Researcher: The target is a YbgC/YbaW family acyl-CoA thioesterase from Planctomycetota.

Target sequence: MTVAKHETSVRVRYAETDRMGIVYHGNYFQYFEIGRTEAMRSLGATYRALEERGFALAVVECAANFRAAAKYDDELRIVTIPAPAGRVRLRFDYEIWRGEKLLCEGFTVLACLREGKPVELPPEIRAMIGTA

Starting binder: MKKKKKLKIKVEVEVEKNDDGEITINVKAKLEDEDLENLGKAQDLAFLKGLKEVAENAFRYQDPGVYYYEIYVPVKDS

Predicted structure:
């Protein structure tokens, strides 16, 4: 099963950095969220639309490997790859690049919930992770 | 009798230093399956905030090693 690779770009803002202009490591998880949100939007499965139908996606697992530092004013490419993780779960793999240098990689697993209970992924999410 | 409780989420942080002196920080966290019913938007935001604090703390203390942290996330009252 082949899933789409999505890219978006962000410019590192001063508020995201320490006094030396180095991005706080915790902010990479926000970059993951940006990538995931934009990937879902581009594939027709926005968070807002899902929530209006009573679904919620909640992060239940994450990991990150911080290989090199991003700095103020860097342009980062956030590569996001949706992947299946079961009937009620969705996985996203992430890479964060500055030019040709990989700065960070990781993943999140989200559970699909409705009224606080795990439910099967809705069709638009299944299509997102099952298409080439 | 449905009282508010907090989920305790264990976070593992590994700090590695290679022969070139480069530092790699690995952060991992996972919620257990039985805790899924306690999740919602507020819990997701608290989890993210906790992860950011753990990662920032790990960056401050970059000696090689494995470190364990705990994040407390309020449960959904249902």
């Amino acid at each position: 099963m082949t899933v789409a690779k999505h890219e978006t770009s962000v410019r590192v803002r001063y508020a995201e950095t320490d006094r030396m202009g180095i991005v706080y490591h915790g902010n990479y998880f926000q970059y993951f969220e940006i990538g995931r949100t934009e990937a879902m939007r581009s594939l027709g499965a926005t968070y807002r639309a899902l929530e209006e139908r009573g679904f919620a996606l909640a992060v239940v697992e994450c990991a990150a490997n911080f290989r090199a530092a991003a700095k103020y004013d860097d342009e980062l490419r956030i590569v996001t790859i949706p992947a299946p993780a079961g009937r009620v779960r969705l996985r996203f793999d992430y890479e964060i690049w500055r030019g040709e240098k990989l700065l960070c990689e990781g993943f999140t697993v989200l559970a699909c919930l409705r009224e606080g209970k795990p439910v099967e992924l809705p069709p638009e999410i299944r299509a997102m992770i099952g298409t080439a | 009798m449905k009282k508010k409780k907090k989920l305790k989420i264990k976070v593992e942080v590994e700090v590695e230093k290679n022969d070139d002196g480069e530092i790699t920080i690995n952060v991992k966290a996972k919620l257990e399956d039985e805790d899924l019913e306690n999740l919602g938007k507020a819990q997701d935001l608290a989890f993210l905030k906790g992860l950011k604090e753990v990662a920032e703390n790990a960056f401050r203390y970059q000696d090689p090693g494995v470190y364990y942290y705990e994040i407390y996330v309020p449960v959904k009252d249902s």

Modeller: Every structure and binding outcome here is a computed prediction, not a measurement.

Researcher: The first step is I25F+L36S+L51V. What do those binder residues touch, and what follows?

Modeller: Ile25 pairs backbones with target Phe66, Leu36 rests on target Pro118, and Leu51 meets target Phe29 and Cys62. Computed binding hardly moves, so the starting design remains the parent. Phe25 adds target His25 and Val51 keeps both partners, while Ser36 only grazes target Gly116. Gains and losses may cancel.

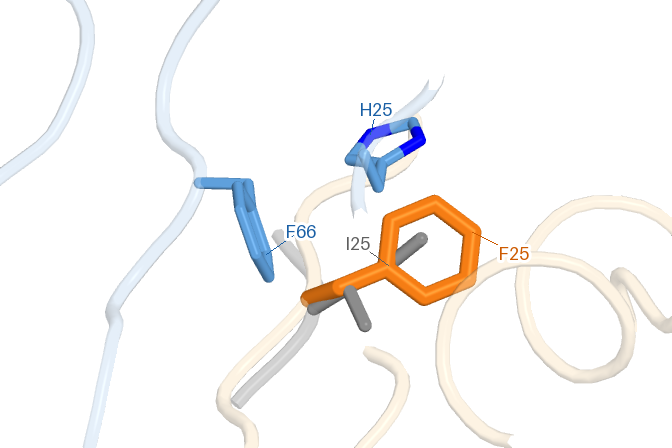
I25F beside target His25 and Phe66, with the old side chain gray, the new one orange and target residues blue. These views use one predicted model apiece and draw its polar contacts as dashes; only those that persist from model to model count as bonds in the text.

Researcher: What about I25M+L39M+L48I?

Modeller: Ile25 lies against target Phe66, loop residue Leu39 brushes target Ala58, Val60 and Leu113, and helical Leu48 contacts target Phe29. The set is predicted to improve binding and becomes the parent. Met25 adds target His25, Met39 stays peripheral, and Ile48 shifts to target Val59. Flexible methionine may fit well between the rings, but no single change can be credited.

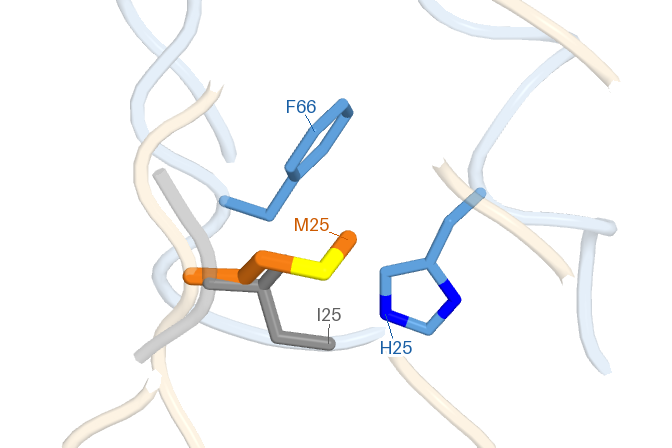
I25M with target His25 and Phe66.

Researcher: Next is N26S, in the binder's second strand.

Modeller: Asn26 hydrogen-bonds to the backbone of target Ala64. The modelled interaction gets stronger, and Ser26 is carried forward. It sits against target Asn65 without that bond. Perhaps serine suits the paired strands better, though the contacts alone don't explain the gain.

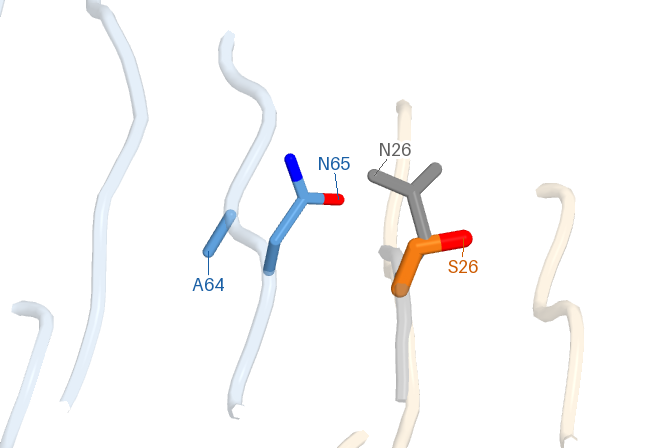
N26S with target Ala64 and Asn65.

Researcher: And A29E+F47I+K52S?

Modeller: Ala29 pairs backbones with target Cys62. In the second helix, Phe47 covers target Val59 and Val60, and Lys52 meets target Gly26. Computed binding goes down sharply, so the parent stays. Glu29 keeps the pairing and Ser52 hydrogen-bonds to that glycine's backbone, but Ile47 loses steady contact. Removing the ring, or crowding a charge against the cysteine, could be responsible.

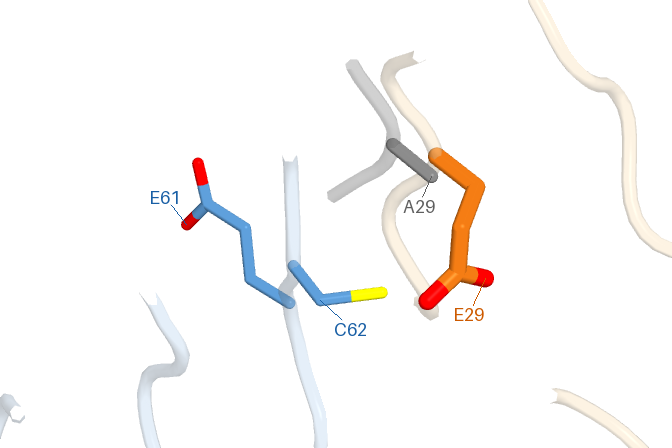
A29E with target Glu61 and Cys62.

Researcher: How does V27A+K28L+E37D fare?

Modeller: Val27 pairs with target Ala64 and touches target Phe66, Lys28 lies on target Ala63, and Glu37 on target Pro118. This is predicted to impair binding severely and is dropped. Ala27 keeps the backbone bond but loses the phenylalanine, Leu28 adds target Glu61, and Asp37 only skims the proline's loop. Lost nonpolar packing plausibly contributes.

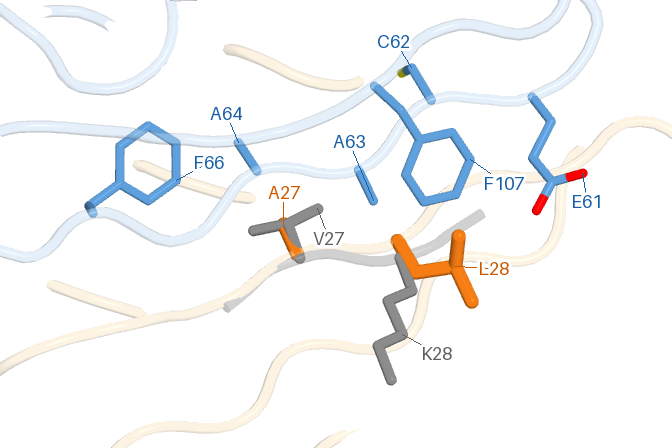
V27A+K28L with target Glu61 through Ala64, Phe66 and Phe107.

Researcher: What does E37A do alone?

Modeller: Glu37, in the first helix, leans on target Pro118. The modelled interaction gets weaker, and the glutamate stays. Ala37 makes only glancing contact with target Gly116 and Pro118, although binder Lys41 gains a salt bridge to target Glu51. Side-chain length seems useful here, consistent with aspartate's poor reach.

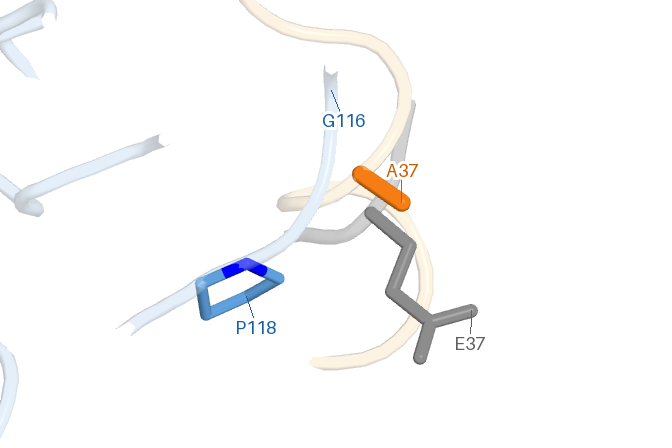
E37A with target Gly116 and Pro118.

Researcher: Then comes S26I+L51Q+K52M.

Modeller: Ser26 touches target Asn65, Leu51 target Phe29 and Cys62, and Lys52 target Gly26. The combination is predicted to be very damaging and is discarded. All the new residues keep those partners, so the contacts offer no explanation. Burying glutamine's polar amide in a nonpolar patch is one possible cost.

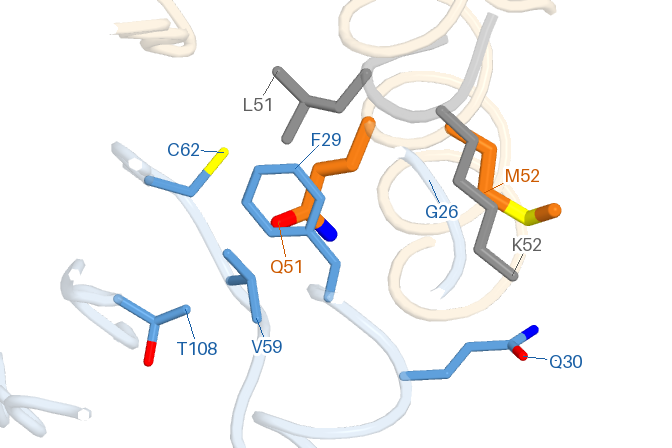
L51Q+K52M with target residues including Gly26, Phe29 and Cys62.

Researcher: What happens with A55E+E56S+F59S, further along the second helix?

Modeller: Ala55 nestles against target His25 and Phe66, Glu56 against target Tyr24, and Phe59 against target His25. Computed binding falls steeply, leaving the parent in place. Glu55 hydrogen-bonds to target His25 and the Gly26 backbone, but both serines lose touch. The new bonds apparently cannot offset uncovering the rings and placing a charge among them.

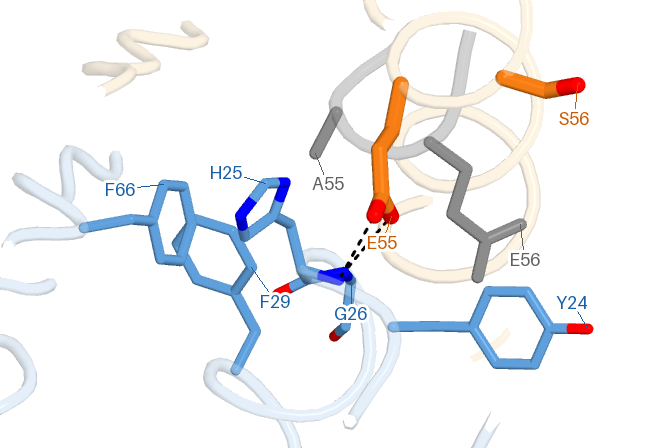
A55E+E56S with target Tyr24, His25, Gly26, Phe29 and Phe66.

Researcher: And L31V+D33E+D44S?

Modeller: Leu31 pairs with target Val60, Asp33 forms a salt bridge with target Arg89, and Asp44 touches target Ala58 while hydrogen-bonding to the target's Val59 backbone. Computed binding goes up, making this the parent. All those contacts persist. Valine favors strands, glutamate reaches further, and serine bonds without burying a charge, but these possible benefits can't be separated.

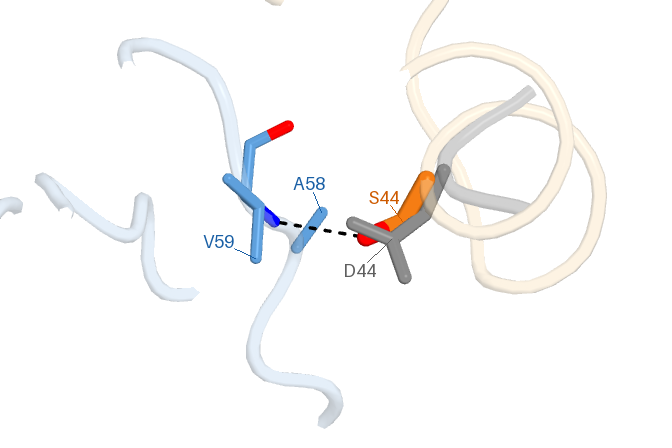
D44S with target Ala58 and Val59.

Researcher: What about V27I?

Modeller: Val27 contacts target Phe29 and Phe66 and pairs with target Ala64. The change is predicted to be tolerated, without an advantage, so valine stays. Ile27 adds side-chain contact with the alanine. There seems to be room for another methyl group but little reward.

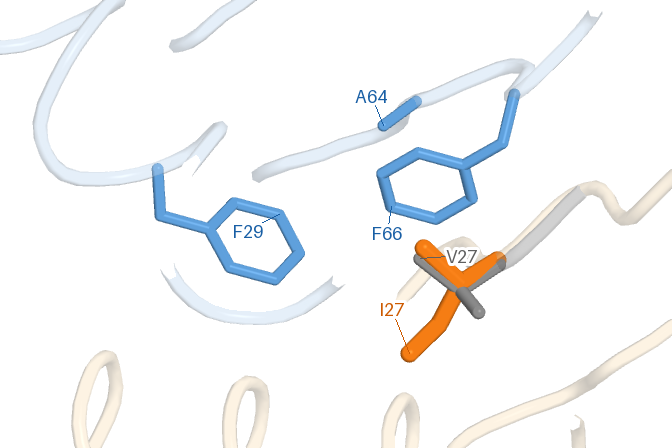
V27I with target Phe29, Ala64 and Phe66.

Researcher: Next is E22D+K28M+A55F.

Modeller: Glu22 brushes target Arg67, Ala68 and Lys101, Lys28 lies on target Ala63, and Ala55 on target Phe66. The modelled interaction weakens, and the set is dropped. Asp22 loses contact, Met28 adds target Glu61 and Phe107, and Phe55 adds target His25 and Phe29. Meanwhile, binder Met25 loses its packing against target His25 and Phe66, suggesting that the bulky ring displaces it.

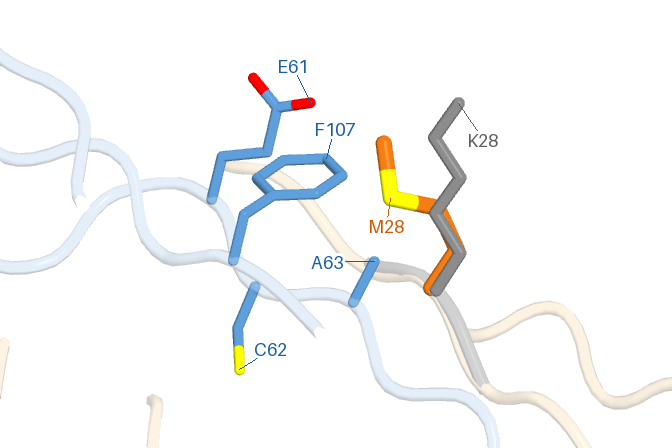
K28M with target Glu61, Cys62, Ala63 and Phe107.

Researcher: How does F47V go?

Modeller: Phe47 spans target Val59, Val60 and Glu61. Computed binding drops a long way, so phenylalanine stays. Val47 only grazes target Val59, and binder Glu33 loses its salt bridge. With this change isolated, the large ring looks important for covering the target strand, which also fits the earlier isoleucine result.

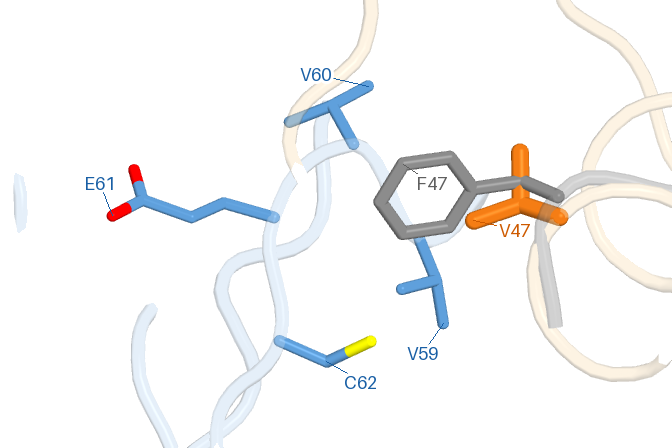
F47V with target Val59 through Cys62.

Researcher: And V11A, in the first strand?

Modeller: Val11 has no lasting contact with the target. Predicted binding is essentially unchanged, and the parent stands. Ala11 makes none either, which probably explains the indifference.

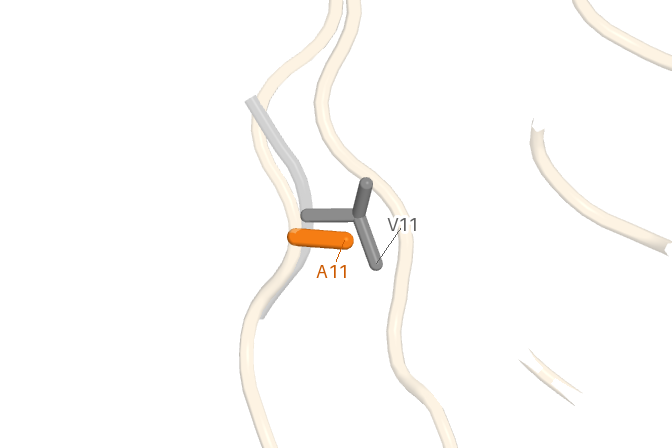
V11A, with no target residue near enough to draw.

Researcher: What of D19E+V27I+F59K?

Modeller: Asp19 sits in a loop away from the interface, Val27 meets target Phe29, Ala64 and Phe66, and Phe59 touches target His25. The modelled interaction stays about level, and nothing is carried forward. Glu19 remains unengaged, Ile27 behaves as before, and Lys59 just brushes target Asp18 and His25. The ring at binder position 59 therefore appears dispensable in this setting.

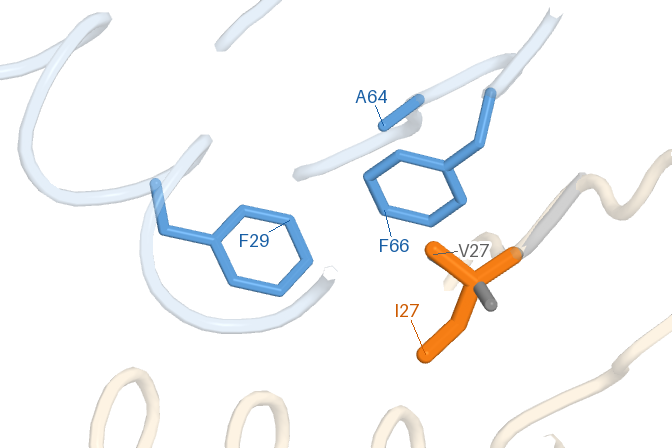
V27I with target Phe29, Ala64 and Phe66.

Researcher: What does K30R do?

Modeller: Lys30, in the second strand, lies alongside target Glu61. The swap is predicted to be neutral, so lysine stays. Arg30 keeps that contact, presumably because both are long and positively charged.

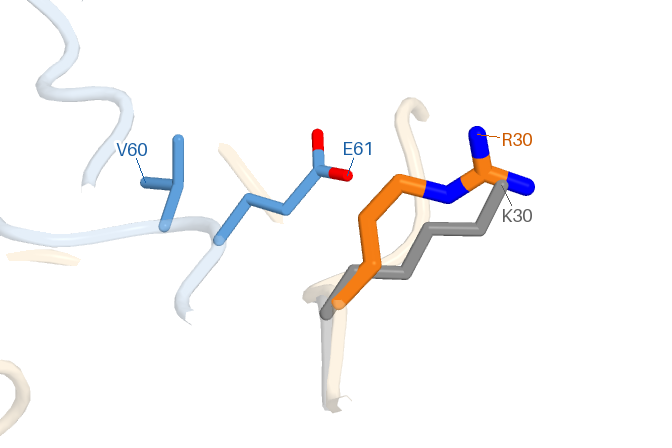
K30R with target Val60 and Glu61.

Researcher: And E33D+L36N+K41R?

Modeller: Glu33 forms a salt bridge with target Arg89, Leu36 touches target Val60 and Pro118, and Lys41 forms a salt bridge with target Glu51. This is predicted to impair binding greatly and is rejected. Arg41 keeps its bridge, but Asp33 disengages and Asn36 loses the valine. Either loss may matter, though aspartate did reach the arginine in the starting design, and serine at 36 was part of a tolerated step.

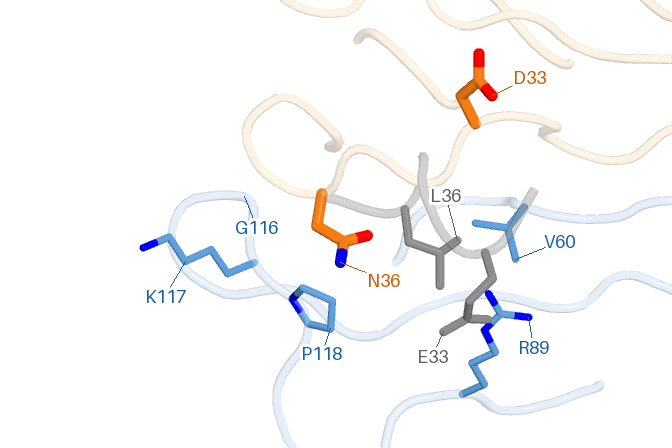
E33D+L36N with target Val60, Arg89, Gly116, Lys117 and Pro118.

Researcher: Which design comes out best overall?

Modeller: The one carrying I25M+N26S+L31V+D33E+L39M+D44S+L48I. Its predicted binding is far better than the start's, with a confidently modelled interface.

Final binder: MKKKKKLKIKVEVEVEKNDDGEITMSVKAKVEEEDLENMGKAQSLAFIKGLKEVAENAFRYQDPGVYYYEIYVPVKDS

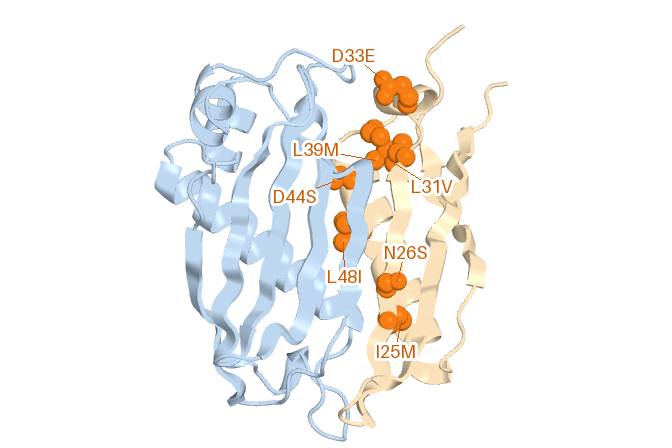
The final complex, with the target pale blue, the binder pale orange and side chains that differ from the start as orange spheres.

Researcher: What does this target want from a binder?

Modeller: The predictions favor a strand whose backbone pairs with target Phe66, Ala64, Cys62 and Val60 through binder positions 25, 27, 29 and 31. Methionine, valine, alanine and valine serve there, with isoleucine tolerated at 27. Serine is preferred to asparagine at 26, and lysine or arginine suits 30.

In the neighboring helix, they favor a large ring at 47 over target Val59 to Glu61, the clearest single requirement. Less certainly, they favor a nonpolar residue at 51 against target Phe29 and Cys62, a small one at 55, and serine at 44 by the target backbone. Around the edge, the best design has Glu33 facing target Arg89, Lys41 facing target Glu51, and Leu36 and a long Glu37 near target Pro118.

The predictions argue against shrinking binder positions 47 or 37. From combined changes, they also caution against alanine at 27, polar groups at 29 or 51, and bulk or charge at 55, even when new contacts appear.